# Nanobody substitutions against a Megamonas phage tail assembly protein

A loop glycine marks the binding site on this phage tail assembly protein from Megamonas: CDR1, CDR2 and CDR3 of the starting nanobody converge on it. All structures and binding outcomes here are predictions, with no experimental measurements behind them.

Target sequence, possibly a single domain: MKVILNKGINVNDNIVTEIDLDFDKLTGKDLIAAEKETRHLGDQTPSVLLSMTYQASIVAKIVGVPVDDILALSATDFKKLIAPTASFLLG

Starting nanobody: DVQLVESGGGLVQAGGSLGLSCAASGTISSNNQMGWYRQAPGKQREMVATSVRDGANLYADSAKGRFTISRDNAKNTVYLQMNSLKPEDTAVYYCNYRDINDLARPKDYWGQGTQVTVSS

Here is the predicted structure of the unmutated complex.
């Protein structure tokens, strides 16, 4: 799934604006690891699938950046990545 | 340590296509990126594309719509298919392996580079 960012994300001192997301390679271990990271960030949402912090942690794993880099995106770019991730997790 | 072996460079006419490959060997981490950077004469080295192991493919604007990155995890090999080549794509292309087991302290390995020349 292709996502085009407005401002983009800094990866290794280069701006990336096109990301081809692939959720099919995620494993259950990846989802559990994202839950642990979410709780370490202080998110106590009873269902992590509804947590934007959890969704951001999943994106961070797929893109290969620290979760703080996802959280620091412009609101528009954040939404562009979070929307398909939420759809994958809840669908 | 990680060793990288690049292949696939050369001379091609504008509008043509060229495929690059890079095989990694040595101590391969479970969390890594493999990708391609390029450096034209008088310019800074820039990212073309990178592939996160079991994750996303990331593209710089210069590659958008013309280049496709792919990888074979069993062979620890990354491929870059370059289509619709332009003279501006002329550069030395470098394979990069980036260990991201510690995202705060990533470690990079570089190939020796392969020349791509696109003639008019």
């Amino acid at each position: 799934m292709k996502v085009i960012l407005n401002k983009g994300i800094n990866v290794n001192d280069n701006i990336v604006t096109e990301i081809d997301l692939d959720f099919d390679k995620l494993t259950g271990k990846d989802l559990i690891a994202a839950e642990k990271e979410t709780r370490h960030l202080g998110d106590q949402t009873p269902s992590v699938l509804l947590s934007m912090t959890y969704q951001a942690s999943i994106v961070a794993k797929i893109v290969g950046v620290p979760v703080d880099d996802i959280l620091a995106l412009s609101a528009t770019d954040f939404k562009k990545l979070i929307a398909p991730t939420a759809s994958f997790l809840l669908g | 340590d990680v060793q990288l072996v690049e292949s696939g460079g050369g001379l091609v006419q504008a509008g043509g296509s060229l495929g690059l490959s890079c095989a990694a060997s040595g101590t391969i981490s479970s969390n890594n990126q493999m990708g391609w950077y390029r450096q034209a004469p008088g310019k800074q080295r820039e990212m073309v594309a990178t592939s996160v192991r079991d994750g996303a493919n990331l593209y710089a604007d210069s590659a958008k719509g013309r280049f496709t990155i792919s990888r074979d995890n069993a062979k620890n090999t990354v491929y870059l298919q370059m289509n619709s080549l332009k003279p501006e794509d002329t550069a030395v292309y470098y394979c990069n392996y980036r260990d991201i087991n510690d995202l705060a302290r990533p470690k990079d390995y570089w190939g020796q580079g392969t020349q791509v020349t696109v003639s008019s």

Numbering runs sequentially along each chain, not by an antibody scheme. The glycine, target Gly64, follows a helix ending in Lys61, Ile62 and Val63. The binder's CDR2 bridges this helix and a neighbouring strand, forming backbone hydrogen bonds with target Glu18, Asp20 and Ile62. Every substitution is in the binder, and each variant is built on the best design so far, called the reference.

## Asn31 to Arg, Gln33 to Met and Ala56 to Gly

The predicted call for these substitutions is enhanced binding. In CDR1, Met33 trades glutamine's hydrogen bond to the target Gly64 backbone for packing against Val11 and Gly64, while Arg31 sits near the like-charged target Lys61. In CDR2, Gly56 keeps its backbone bond to target Ile62 but loses alanine's packing. Methionine may suit its nonpolar surroundings, although no substitution can be credited alone. This variant becomes the reference.

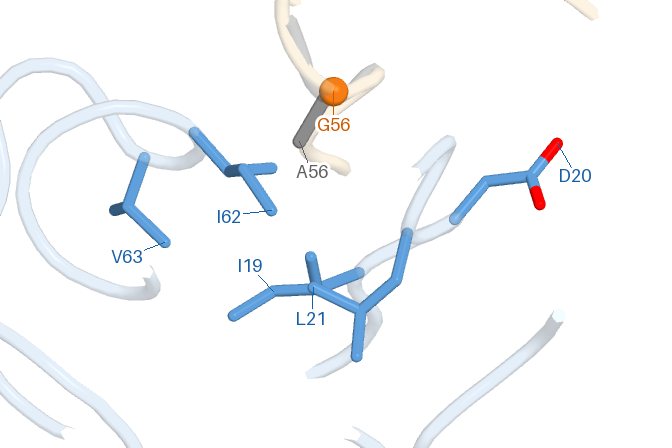
Ala56 to Gly near target Leu21 and Ile62, with the old side chain gray, the new orange and target residues blue. Throughout, dashed lines are the polar contacts of just the one model drawn; the text goes by what most predictions agree on, which may be fewer bonds.

## Arg31 to Asn, Gly55 to Lys and Gly56 to Ala

Judged against the reference, this variant's predicted hold is far looser. Gly55 of CDR2 lies at the fringe of target Asp22, Lys25 and Ile62, where lysine may be hard to accommodate. The variant cannot be placed reliably, so its new contacts are unknown.

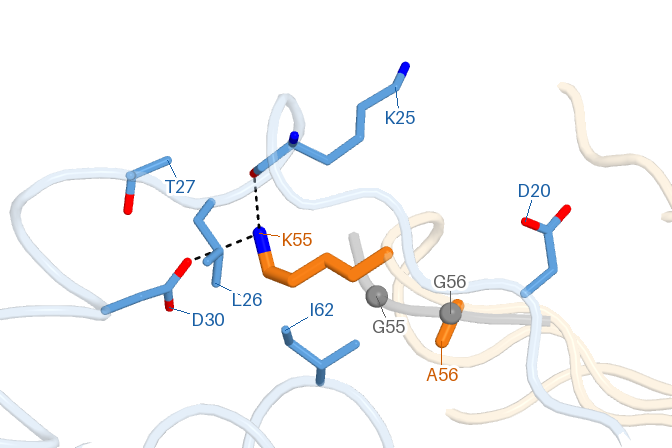
Gly55 to Lys and Gly56 to Ala, with target Lys25, Asp30 and Ile62.

## Arg31 to Asn, Met33 to Gln and Asn101 to Glu

According to the model, this combination likely diminishes binding sharply. It undoes both CDR1 substitutions and adds an acid at a CDR3 position with no persistent target contact. No dependable pose emerges, and losing methionine's packing is only one possible cause.

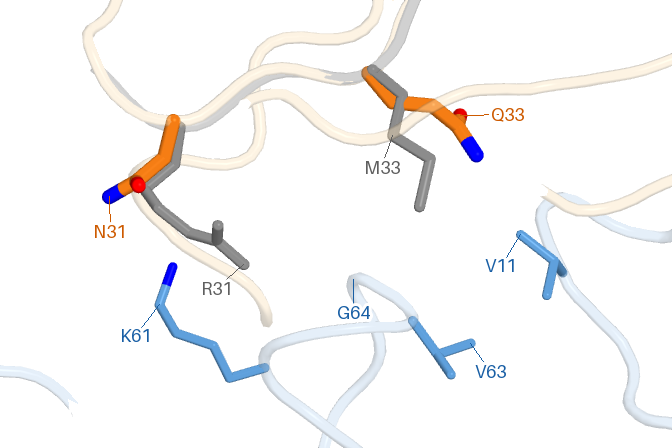
Met33 to Gln and Arg31 to Asn, overlaid on the reference pose near target Val11, Lys61 and Gly64.

## Met33 to Gln and Gly56 to Ala

The prediction for this pair is greatly reduced binding, with no trustworthy placement on the target. Only Arg31 now distinguishes the sequence from the start, so arginine alone appears insufficient to sustain the earlier gain.

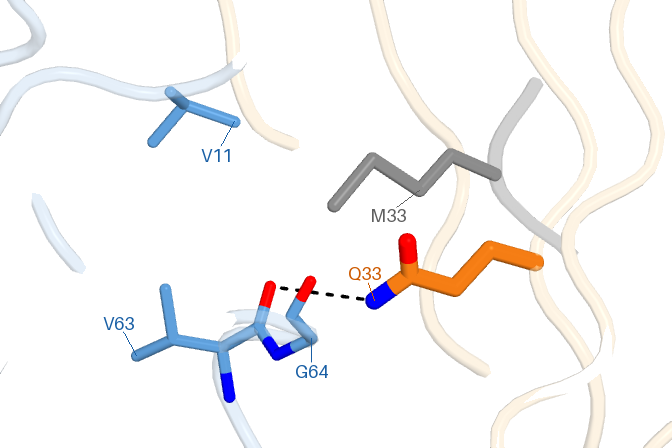
Met33 to Gln beside target Val11, Val63 and Gly64.

## Met33 to Gln and Gly55 to Lys

Relative to the reference, the modelled grip of this variant is much weaker. It removes the methionine lying against target Val11 and Gly64 and puts a long, charged side chain into CDR2. Its pose is uncertain, and either substitution could be responsible.

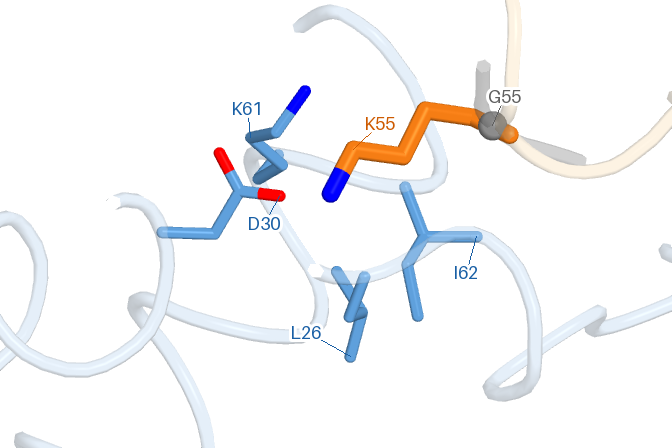
Gly55 to Lys, superimposed on the reference pose near target Leu26, Asp30 and Lys61.

## Gly55 to Lys

The model indicates that Gly55 to Lys alone likely weakens binding severely. Glycine's light contacts with target Asp22, Lys25 and Ile62 give way to an unresolved interface. The loop may need glycine's small size, or backbone angles that other residues adopt poorly.

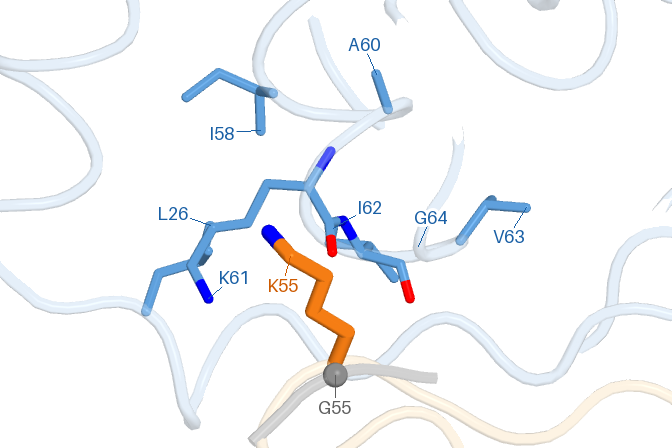
Gly55 to Lys, laid onto the reference pose beside target Leu26, Lys61 and Ile62.

## Met33 to Gln

For Met33 to Gln alone, the predicted result is a large loss of binding. Methionine rests on target Val11 and Gly64, whereas the glutamine variant finds no reliable pose. The side chains are similar in length, which suggests that this patch prefers a nonpolar thioether to a polar amide.

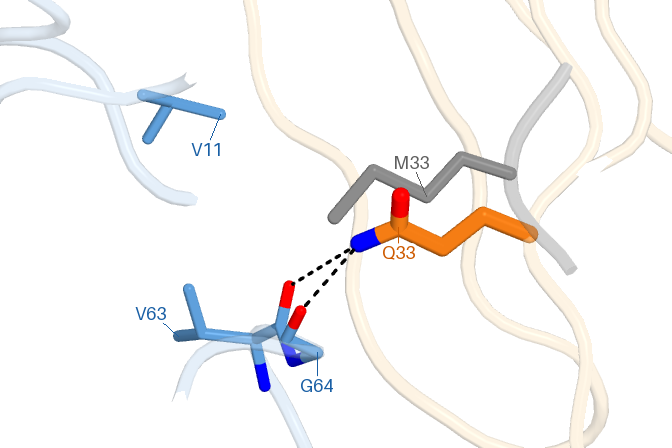
Met33 to Gln, with target Val11, Val63 and Gly64.

## Gly56 to Ala and Asn101 to Glu

Compared with the reference, this variant's computed hold is firmer. Ala56 retains the backbone bond to target Ile62 and packs against Leu21 and Ile62, and binder Asp54 regains contact with target Lys25. Position 101 has no lasting target contact before or after. A methyl group filling a small hydrophobic recess is a plausible explanation, but Glu101 may also contribute. Both substitutions enter the reference.

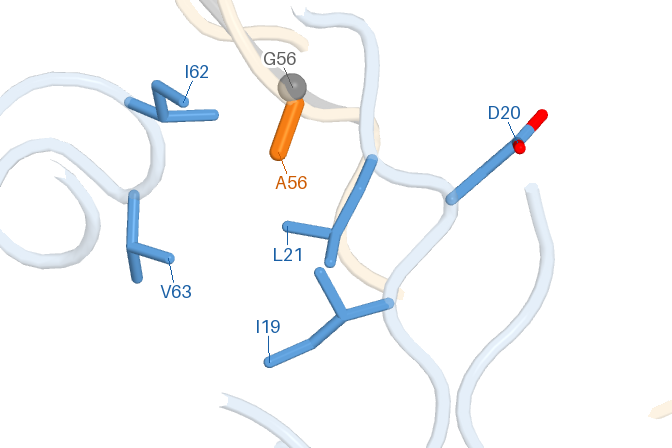
Gly56 to Ala among target Ile19, Leu21, Ile62 and Val63.

## Gly55 to Phe and Leu58 to Pro

By the model's account, this pair likely impairs binding heavily, and no credible pose remains. Leu58 of CDR2 normally nestles among target Val11, Val16, Ile19 and Val63. Proline would cover less of that surface and could distort the adjacent backbone pairing, while phenylalanine adds considerable bulk at position 55.

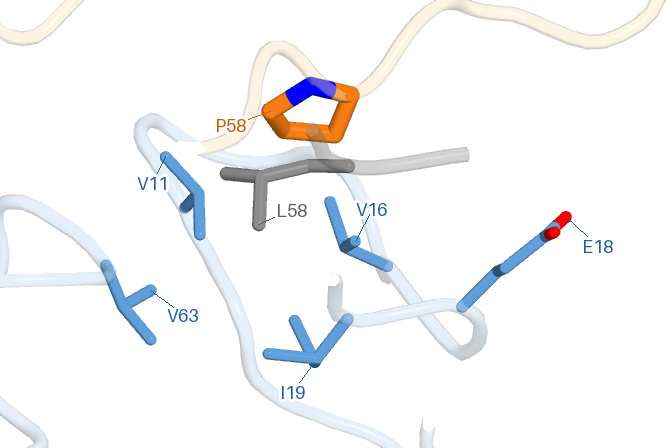
Leu58 to Pro facing target Val11, Val16, Ile19 and Val63.

## Gly55 to Lys alongside Ala56 and Glu101

In this background, the predicted call for Gly55 to Lys is much weaker binding. Where glycine only grazes the target, lysine forms a salt bridge with Asp30, a backbone bond with Asp22 and packing with Ile62. Binder Lys64 also meets target Glu18. However, binder Ala56 loses its Leu21 packing and Ile62 backbone bond, and binder Val52 leaves target Gly64. The attractive new contacts apparently fail to repay this displacement of CDR2.

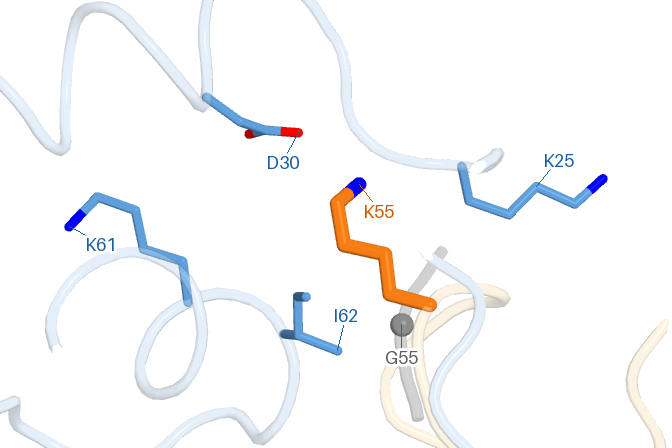
Gly55 to Lys with target Lys25, Asp30, Lys61 and Ile62.

## Asp54 to Gln

Set against the reference, the Asp54 to Gln variant's predicted hold is looser. This CDR2 aspartate lies against target Lys25, which glutamine scarcely reaches, and a backbone bond between binder Tyr59 and target Thr17 also disappears. A negative charge probably complements the lysine better than a neutral amide does.

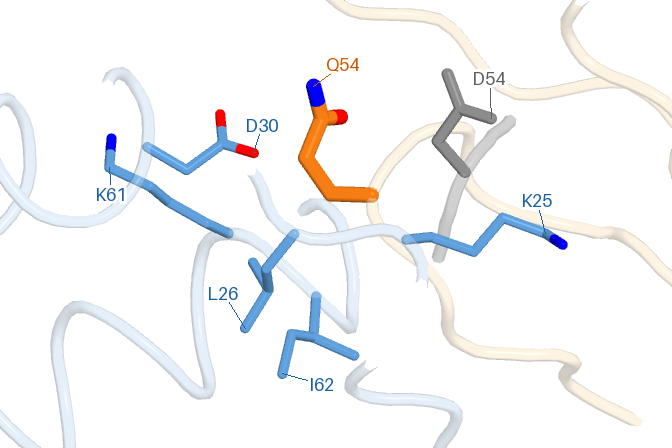
Asp54 to Gln near target Lys25, Leu26 and Asp30.

## Arg31 to Asn

The model suggests that Arg31 to Asn likely lowers binding substantially. Both residues merely brush target Lys61, so direct contacts do not explain the result. The effect may be indirect, since binder Asp54 loses its packing on target Lys25 and binder Tyr59 its backbone bond to target Thr17.

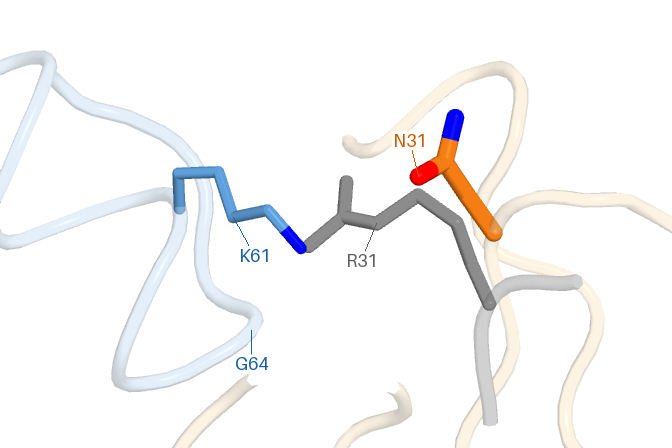
Arg31 to Asn beside target Lys61 and Gly64.

## Arg31 to Asp, Arg98 to Tyr and Asp108 to Ile

The computed verdict on these substitutions is sharply reduced binding. In the reference CDR3, Arg98 hydrogen-bonds to and lies against target Asn12, which Asp108 skims. Aspartate at position 31 might seem a natural partner for target Lys61, but the variant has no dependable pose, and the individual effects cannot be separated.

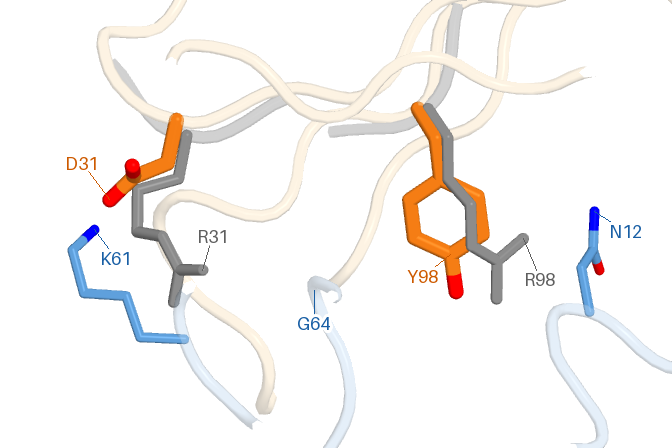
Arg98 to Tyr and Arg31 to Asp, overlaid on the reference pose with target Asn12, Lys61 and Gly64.

## Arg53 to Leu

Judged against the reference, the Arg53 to Leu variant's modelled hold is firmer. Neither side chain at this CDR2 position touches the target consistently, so the contacts offer no explanation. An influence on loop shape or local charge is conceivable. Leu53 is carried into the reference.

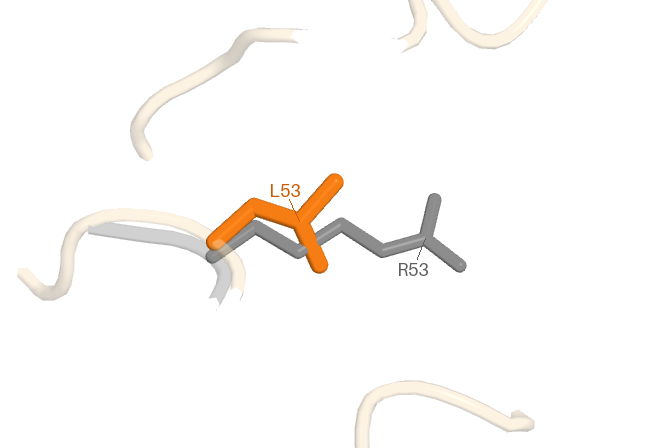
Arg53 to Leu, with no target residue close enough to be drawn.

## Leu58 to Arg and Tyr59 to His

From what the model says, this pair likely diminishes binding greatly and leaves the pose undetermined. Arginine would bring a charge into the hydrophobic patch that leucine occupies. Tyr59 pairs with the backbone of target Thr17 and Glu18 and leans on Glu18, packing that the smaller histidine might not reproduce.

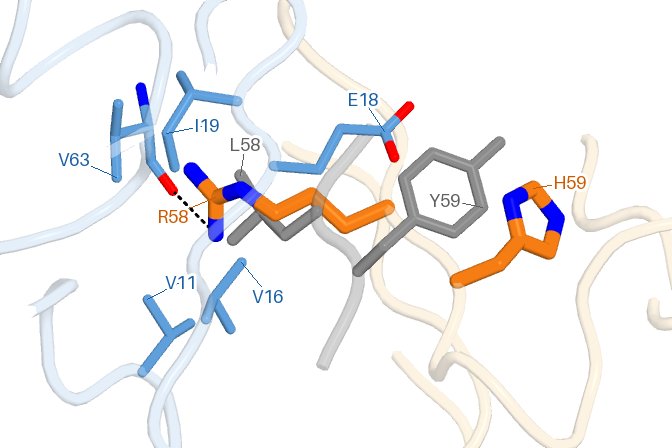
Leu58 to Arg and Tyr59 to His near target Val16, Glu18, Ile19 and Val63.

## Leu58 to Trp and Asp108 to His

The prediction here is a steep fall in binding, without a reliable pose. Tryptophan is hydrophobic but may be too large for leucine's place among the target's valines and Ile19. A contribution from His108, replacing an aspartate at the edge of target Asn12, cannot be excluded.

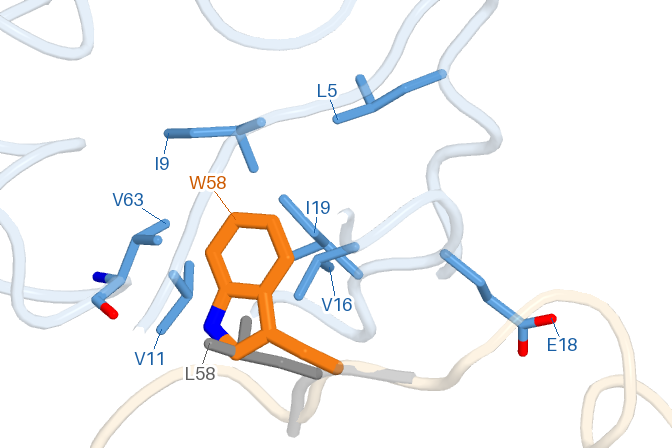
Leu58 to Trp, superimposed on the reference pose among target Val11, Val16, Ile19 and Val63.

## Ala56 to Val

Next to the reference, the Ala56 to Val variant's expected grip is far weaker. Alanine fits against target Leu21 and Ile62 while bonding to the Ile62 backbone, but the valine variant cannot be positioned with confidence. Its branched side chain probably overfills the space where the backbones approach.

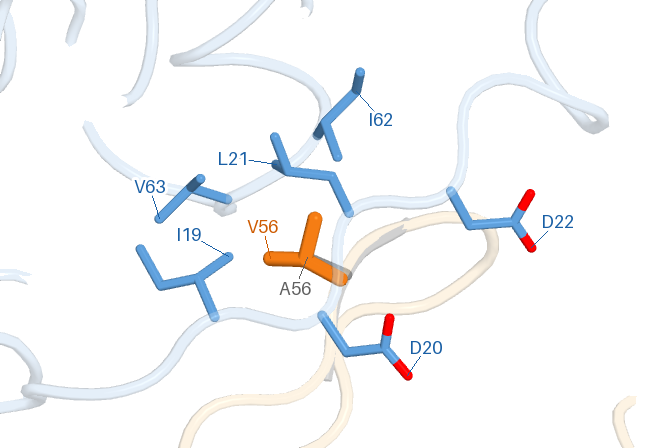
Ala56 to Val, laid onto the reference pose near target Asp20, Leu21 and Ile62.

## Met33 to Leu

In the model, Met33 to Leu likely causes a large drop in binding. Methionine's packing gives way to glancing contact with target Val11, Val63 and Gly64. Together with the glutamine result, this implies that the position needs both nonpolar character and the reach of an unbranched chain.

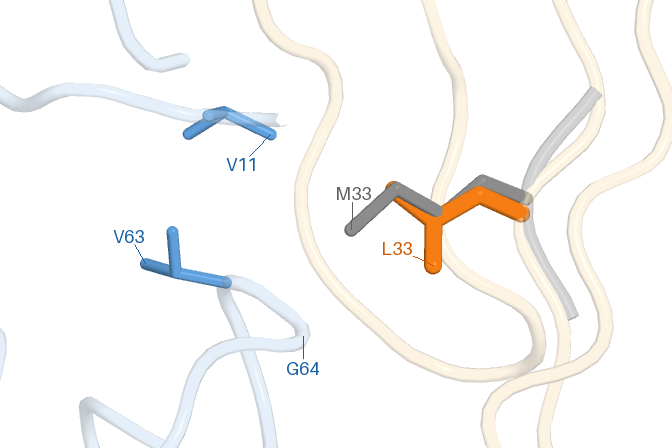
Met33 to Leu facing target Val11, Val63 and Gly64.

## Met33 to Arg and Ala104 to Ser

The predicted call for this pair is much poorer binding, with no settled pose. Arginine is long and flexible, but would carry a charge to methionine's place beside target Val11. Ala104 in CDR3 makes no regular target contact, so Arg33 is the likelier cause, though it is not tested alone.

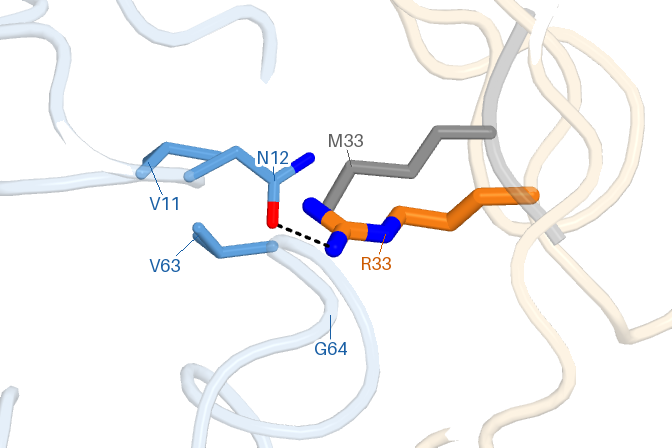
Met33 to Arg near target Val11, Asn12, Val63 and Gly64.

## The resulting design and the target's preferences

The best design combines Asn31 to Arg, Gln33 to Met, Arg53 to Leu and Asn101 to Glu, with position 56 returned to alanine. It is predicted to bind far better than the starting nanobody, and its interface is modelled with confidence.

Final sequence: DVQLVESGGGLVQAGGSLGLSCAASGTISSRNMMGWYRQAPGKQREMVATSVLDGANLYADSAKGRFTISRDNAKNTVYLQMNSLKPEDTAVYYCNYRDIEDLARPKDYWGQGTQVTVSS

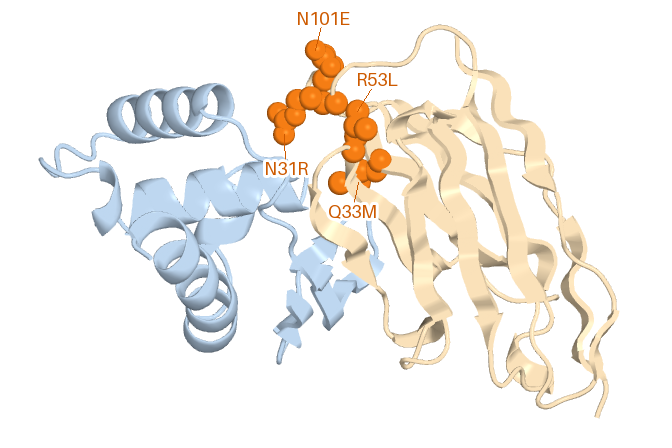
The final complex, with the target pale blue, the binder pale orange and side chains that differ from the start as orange spheres.

The predictions favor a binder whose residues 56 to 59 form backbone bonds with target Thr17, Glu18, Asp20 and Ile62, with closely fitted nonpolar side chains alongside. These are a slender methionine at 33 against target Val11 and Gly64, a small alanine at 56 against Leu21 and Ile62, and a medium-sized leucine at 58 in the valine-rich patch, although Leu58 is only replaced in combinations. Around this core, binder Tyr37 and Arg98 hydrogen-bond to target Asn12, and binder Met47, Val52, Ile100 and Leu103 add packing.

The predictions also favor glycine at 55, aspartate at 54 beside target Lys25 and, for reasons the contacts leave open, arginine at 31 and leucine at 53. They argue against polar or branched residues at 33, added bulk at 55 or 56, and probably proline, charge or a large ring at 58. They also disfavor a new salt bridge gained at the expense of CDR2's existing fit.